# Side-chain replacements in a minibinder for a TlpA family reductase

The target was a TlpA family protein disulfide reductase from Gammaproteobacteria.

Target sequence: MFKTSIIAFFLVFTTMLSNAIAEDDAKAIDLTPYKGKVVLVDFWASWCPPCRESFPWLNKTHSAKSGSDLVILGVNVDENKEDAEQFLKENKAHFKIIFDTKGQHATYYKLPGMPTTLIFDRDGKLVHQHAGFKTSEINEYEATIDKILAQ

Starting binder: MVDITDPRLREAFRELSNGEGQVVRLRDGRWYYVKVEPSADGSRRVLRVEDAPPGENVLAEIEYDDDDQ

Co-folded model of the target and the binder:
């Protein structure tokens, strides 16, 4: 007399985790707190030479646009957060810092290099992107910001 | 191991003059410092690829066959 044990083995189909892990690593910056603001995002690292050059201009821009709709977010990509914190002791940021230690934001926006500037309009739409920082281009950066602010 | 066939490396080579460097992100999701330098005899340009942070390890030196400096 045989007992039929139905092995309740349904789906052994664990979809392979590898591609889900890669896609879950990419993450947009949450801009919902900044709705109605123009958001300038600057990606930087403590070991990035041209990123260090941009910090005085970012601080000046933050101060000069005080009371406007401009918000500046510095997004740090150091894998070791302590290196970023040491840099910030020596190079104070007057703007908000976000730590992207796992590179999730950098991956989502497919950054080609550093520094990279993204500018989002008041609806959270990406309207400008450029890579690099050159002191000779500061007037162009400021004109772009003013144009977006005027919209 | 850096993928020396990553098209971002050739793009950086074209964007840089001798003595210039930039930070790039390659398809492996890692950051690299790249710099263009003259070859040993000065006749060509060489893309020097380093880990980030720069100055520690040279990972590759690349000459592109379509460089006509």
């Amino acid at each position: 007399m045989f007992k039929t044990s139905i092995i309740a083995f349904f789906l052994v189909f664990t979809t392979m985790l590898s591609n889900a892990i890669a896609e879950d690593d990419a993450k947009a910056i949450d801009l919902t707190p900044y709705k109605g603001k123009v958001v300038l995002v600057d990606f930087w690292a403590s070991w990035c030479p041209p990123c260090r050059e941009s910090f005085p201009w970012l601080n000046k821009t933050h101060s000069a646009k005080s009371g406007s709709d401009l918000v500046i977010l510095g997004v740090n990509v150091d894998e070791n957060k302590e290196d970023a914190e040491q840099f910030l002791k020596e190079n104070k940021a007057h703007f908000k810092i976000i730590f992207d230690t796992k590179g999730q934001h950098a991956t989502y926006y497919k950054l080609p290099g550093m520094p990279t500037t993204l500018i989002f309009d008041r609806d959270g739409k990406l309207v400008h992107q450029h890579a690099g920082f050159k002191t000779s281009e500061i007037n162009e950066y400021e004109a772009t910001i003013d144009k977006i602010l005027a919209q | 191991m850096v993928d020396i066939t990553d098209p971002r490396l050739r793009e950086a080579f074209r964007e840089l003059s001798n003595g210039e460097g930039q930070v790039v992100r390659l398809r492996d999701g890692r950051w690299y410092y790249v710099k263009v330098e003259p070859s040993a005899d000065g006749s060509r340009r060489v893309l020097r690829v380093e880990d980030a942070p720069p100055g520690e390890n040279v990972l590759a030196e690349i000459e592109y066959d379509d460089d006509d400096q």

Every structure and every effect on binding described here was computed rather than measured.

## 1. P53→L

P53→L made for an essentially unchanged binder in the prediction, so the starting design remained the parent. Proline and leucine both rested against target W47 from this loop position. Elsewhere, binder E20 gained a salt bridge to target K134, while binder R25 lost contacts with target A106 and T107, changes that may have offset each other.

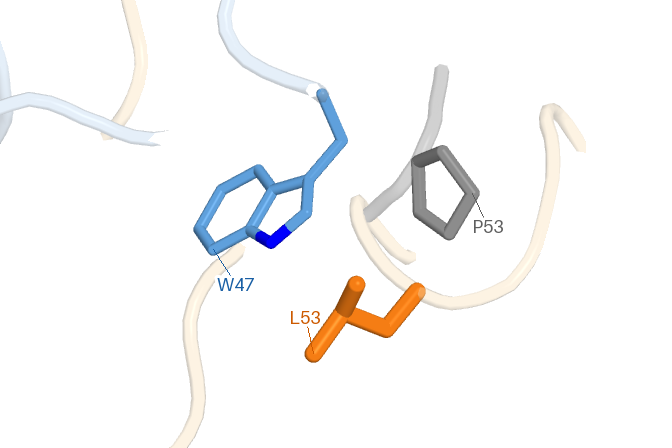
P53→L beside target W47, with the old binder overlaid on the new pose, the old side chain gray, the new one orange and target residues blue. Only one of the repeated predictions is pictured each time, with dashes for its possible hydrogen bonds; the description keeps to bonds found in a majority of the models.

## 2. R8→Q and P54→L

The predicted affinity of the R8→Q, P54→L variant held steady, and the parent was kept. In the first helix, glutamine preserved arginine's hydrogen bond to the backbone of target P112 but not its packing there. Binder P54 had only grazed target W47, and leucine made no lasting contact. Neither lost contact seemed important.

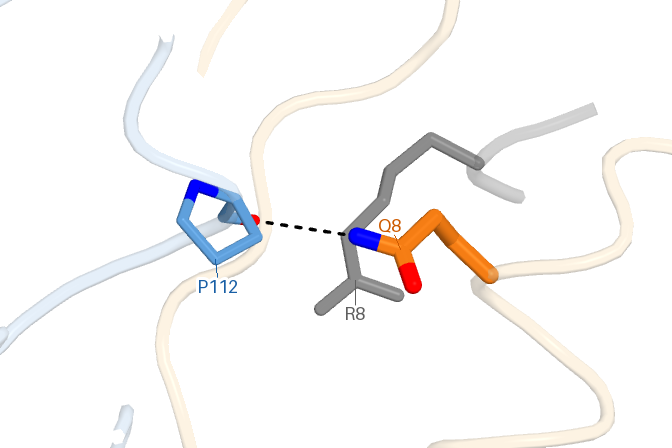
R8→Q beside target P112.

## 3. A52→F, P53→M and P54→E

Next came A52→F, P53→M and P54→E, which diminished predicted binding and were discarded. Binder A52 and P53 had both leaned on target W47, but the variant could not be placed reliably. Crowding by phenylalanine or a loop loosened by losing two prolines could have been responsible.

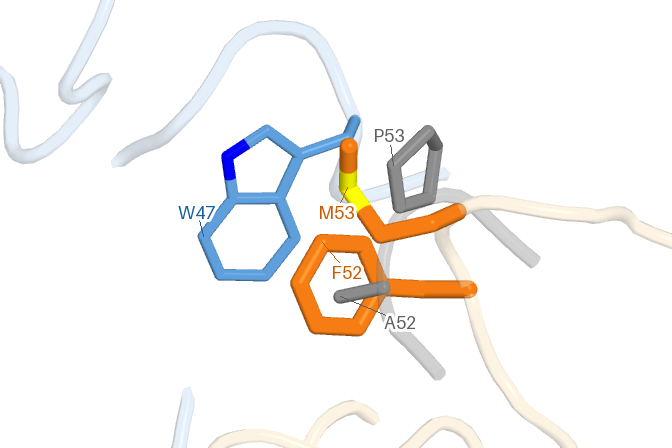
A52→F and P53→M near target W47.

## 4. R8→Y, R25→W and W31→L

When R8→Y, R25→W and W31→L were applied, predicted binding went down, so the parent stayed. Binder R8 and R25 had hydrogen-bonded to target P112, and R25 also to A106 and T107. Binder W31, on the second strand, had covered target W47, V77, A106, L111, G113 and M114. With no trustworthy pose, the loss could not be traced to one replacement.

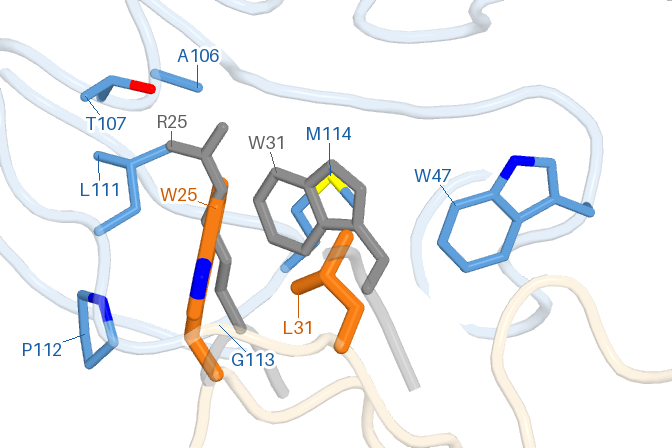
R25→W and W31→L with target W47, A106, T107 and L111 through M114.

## 5. V23→L and W31→V

Once V23→L and W31→V were introduced, the design became a far weaker binder in the model and was dropped. Binder V23, on the first strand, had sat against target W47, C48 and M114, pairing backbones with M114. No dependable pose emerged. Enlarging V23 while shrinking W31 plausibly spoiled their fit to this hydrophobic patch.

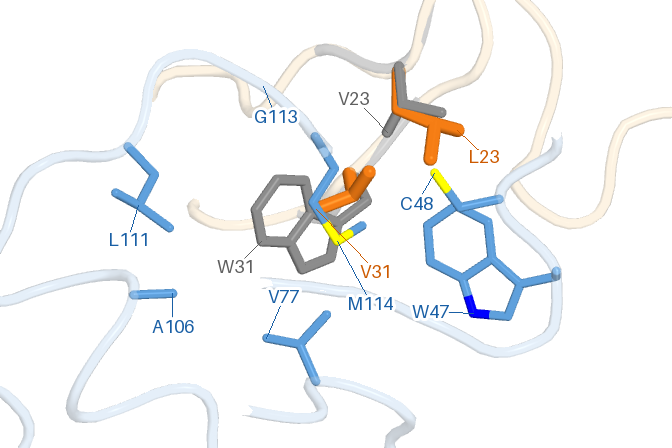
V23→L and W31→V overlaid on the earlier pose, with target W47, C48, V77, A106, L111, G113 and M114.

## 6. G21→H and A40→E

G21→H with A40→E made for a better predicted binder, which became the parent. Glycine had made no stable contact from the first strand, whereas histidine lay against target P49 and P50 and hydrogen-bonded to target E53. Binder loop position 40 stayed off the interface.

The pose also shifted. Binder E15 gained a backbone hydrogen bond to target K134 and binder E20 a salt bridge to it, while binder R25 lost contacts with target A106 and T107. Histidine was the likelier contributor, though it was not tested alone.

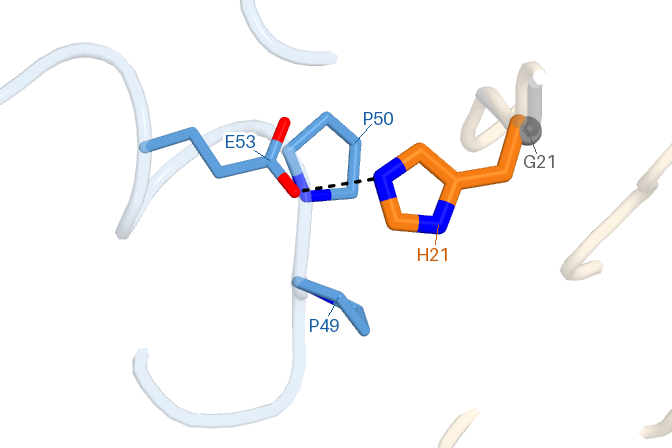
G21→H with target P49, P50 and E53, the old binder overlaid on the new pose.

## 7. V23→I

The V23→I variant's computed affinity decreased, and valine was retained. Isoleucine kept the same contacts with target W47, C48 and M114, but the binder moved. It regained contacts with target V77, A106 and T107, while binder E15 and E20 let go of target K134. One extra methyl group was apparently enough to change how the binder sat.

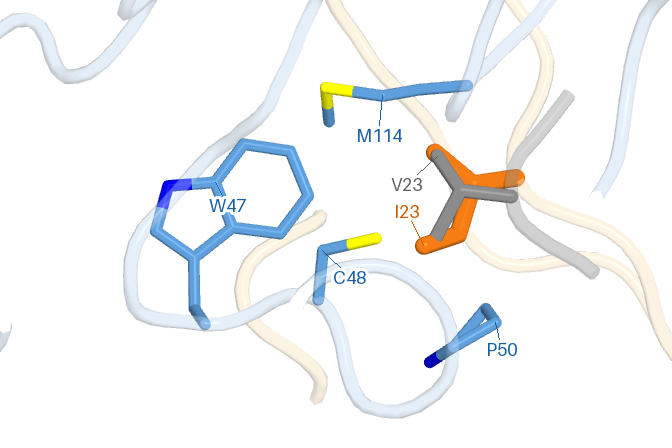
V23→I with target W47, C48, P50 and M114.

## 8. E15→W, P53→I and D66→P

The combination of E15→W, P53→I and D66→P enhanced predicted binding, and all three were carried forward. Tryptophan in the first helix kept the backbone hydrogen bond to target K134 and added packing on G132 and K134. A broad ring suits an exposed glycine and the hydrocarbon stem of a lysine, which may explain the gain, although no variant isolated it.

Binder I53 touched target W47 as proline had, and binder position 66 made no lasting contact. A shift in pose cost binder R8 its hydrogen bond to target P112, and parted binder V23 from target W47 and binder P54 from target P49.

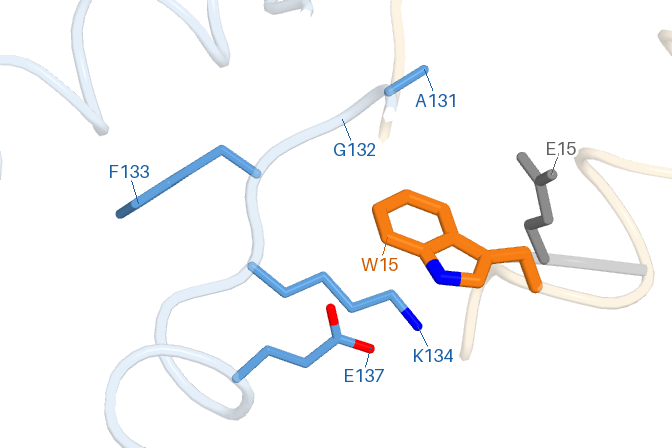
E15→W with target A131 through K134 and E137.

## 9. N57→P

With N57→P applied, predicted binding stayed flat, and the parent kept asparagine. Neither residue held any contact with the target, and the loop seemed to tolerate the more rigid proline.

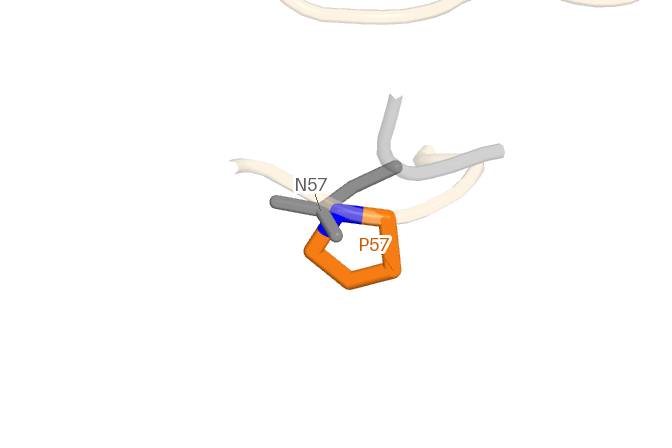
N57→P, with no target residue close enough to draw.

## 10. E20→K

Once E20→K was introduced, the design was predicted to be a much weaker binder and was set aside. Binder E20, on the first strand, had packed against target K134 and formed a salt bridge with it. The variant had no reliable pose, but swapping attraction for repulsion between two lysines was a likely cause.

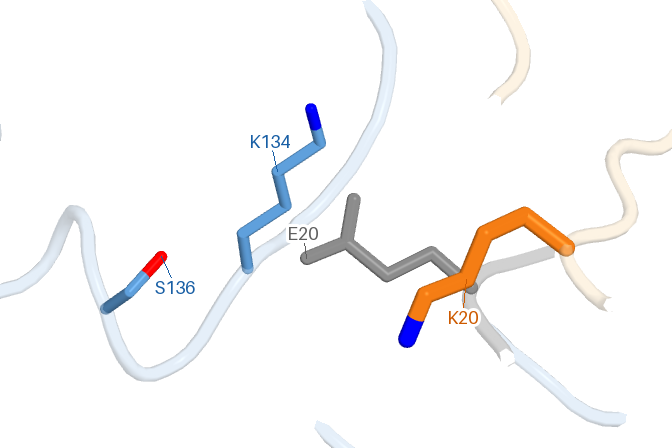
E20→K near target K134 and S136.

## 11. A52→D and I53→T

A52→D with I53→T made for a worse binder in the prediction, so neither was kept. Aspartate still touched target W47, but threonine lost isoleucine's contact with it. Renewed packing of binder V23 on target W47 and binder P54 on target P49 did not compensate. The target's indole ring probably favored nonpolar neighbors.

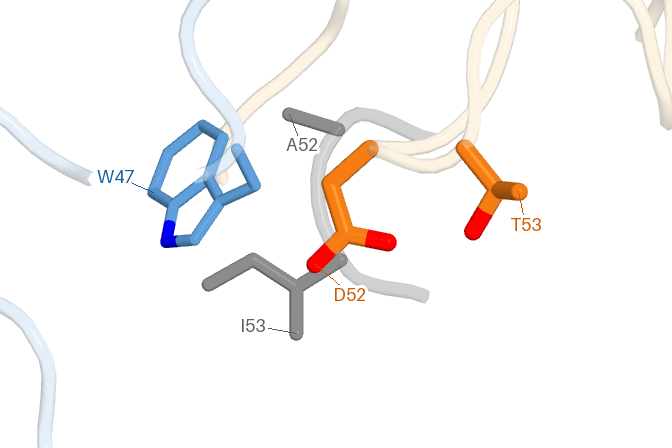
A52→D and I53→T beside target W47.

## 12. W31→F and Y33→L

The W31→F, Y33→L variant's modelled affinity was maintained, and the parent stood. Phenylalanine still covered target W47, G113 and M114, giving up only L111. Further along the strand, leucine took over tyrosine's contact with target P49. A smaller aromatic ring therefore seemed sufficient at binder position 31.

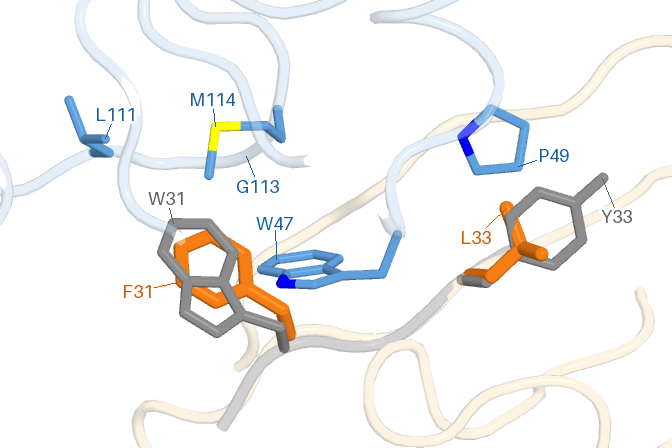
W31→F and Y33→L with target W47, P49, L111, G113 and M114.

## 13. E20→Q

The next replacement, E20→Q, diminished predicted binding and was not adopted. Glutamine still lay against target K134 but could not form the salt bridge. Since it is nearly the same shape as glutamate, this pointed to the charge itself, consistent with the larger predicted loss from lysine.

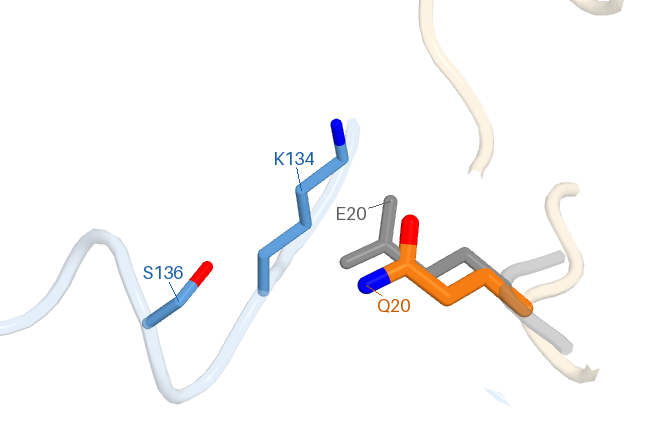
E20→Q near target K134 and S136.

## 14. Q22→Y, R25→A and A52→Y

When Q22→Y, R25→A and A52→Y were applied, computed binding went down, leaving the parent in place. Binder Q22 had only brushed the target. Tyrosine there packed on target G113, M114, P115, A131 and G132, and hydrogen-bonded to the backbone of M114 and P115. Binder W15 also reached target A131.

Binder A25 kept the backbone bond to target P112, and binder Y52 still met target W47. However, binder V23 lost its packing on target M114, and binder I53 on target W47. The bulky rings may have won their contacts at their neighbors' expense.

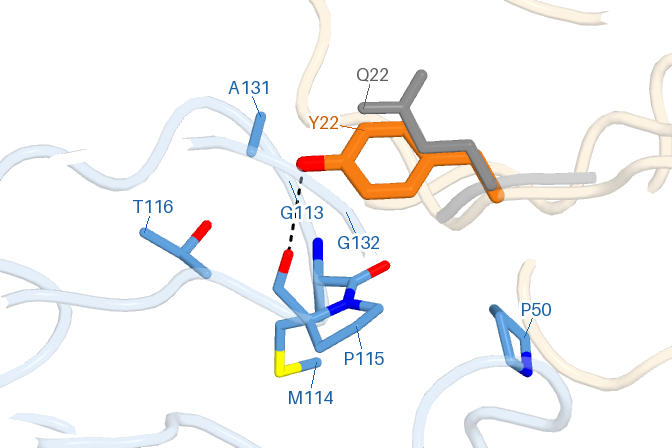
Q22→Y with target P50, G113 through T116, A131 and G132.

## 15. P54→T

Once P54→T was introduced, the design became a tighter binder in the model and took over as parent. Neither residue at this loop position had a persistent contact with the target, so the contacts did not explain the gain.

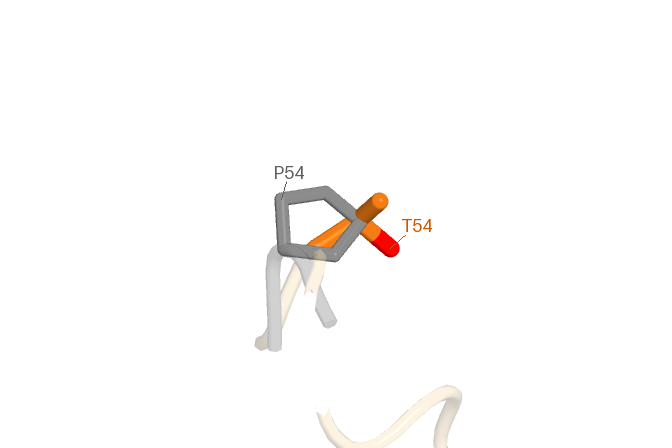
P54→T, with no target residue close enough to draw.

## 16. H21→G and Q22→E

H21→G with Q22→E made for a poorer predicted binder, and both were discarded. Glycine merely skimmed target P50, giving up histidine's packing on P49 and P50 and its hydrogen bond to E53. Binder E22 also only grazed target P50, and binder V23 lost its packing there. This supported a role for histidine, though the added negative charge may have contributed.

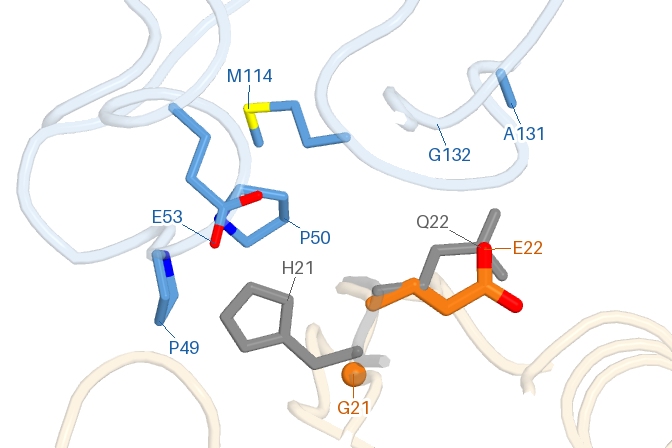
H21→G and Q22→E with target P49, P50, E53, M114, A131 and G132.

## The best design and what this target wants

Variant 15 was the best design, carrying E15→W, G21→H, A40→E, P53→I, P54→T and D66→P. It was predicted to bind far better than the starting design, with a confidently modelled interface.

Final binder: MVDITDPRLREAFRWLSNGEHQVVRLRDGRWYYVKVEPSEDGSRRVLRVEDAITGENVLAEIEYDPDDQ

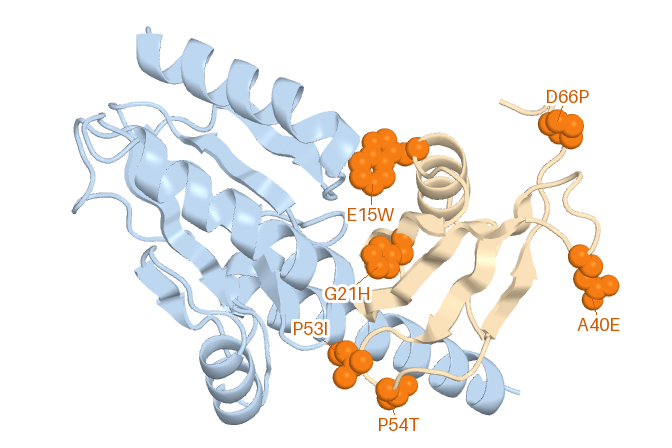
The whole final complex, with the target pale blue, the binder pale orange and side chains that differ from the start as orange spheres.

The predictions favored a binder strand anchored by backbone hydrogen bonds from V23 to target M114 and from R25 to target P112. Around it, they favored valine at binder position 23, an aromatic ring at 31 over target W47, G113 and M114, and nonpolar residues at 52 and 53 against target W47. Tyrosine or leucine at binder position 33 served against target P49.

The clearest preference was for a negative charge at binder position 20, facing target K134. Two other residues were favored, though only in combined replacements. Binder H21 covered target P49 and P50 and bonded to E53, while binder W15 covered target G132 and K134 and, in the final model, hydrogen-bonded to E137. Threonine was preferred at binder position 54 for no evident reason.

The predictions argued against neutralizing or reversing the charge at binder position 20 and against enlarging 23. Less certainly, they disfavored an aliphatic residue at 31, bulky rings at 52, and polar residues at 52 and 53.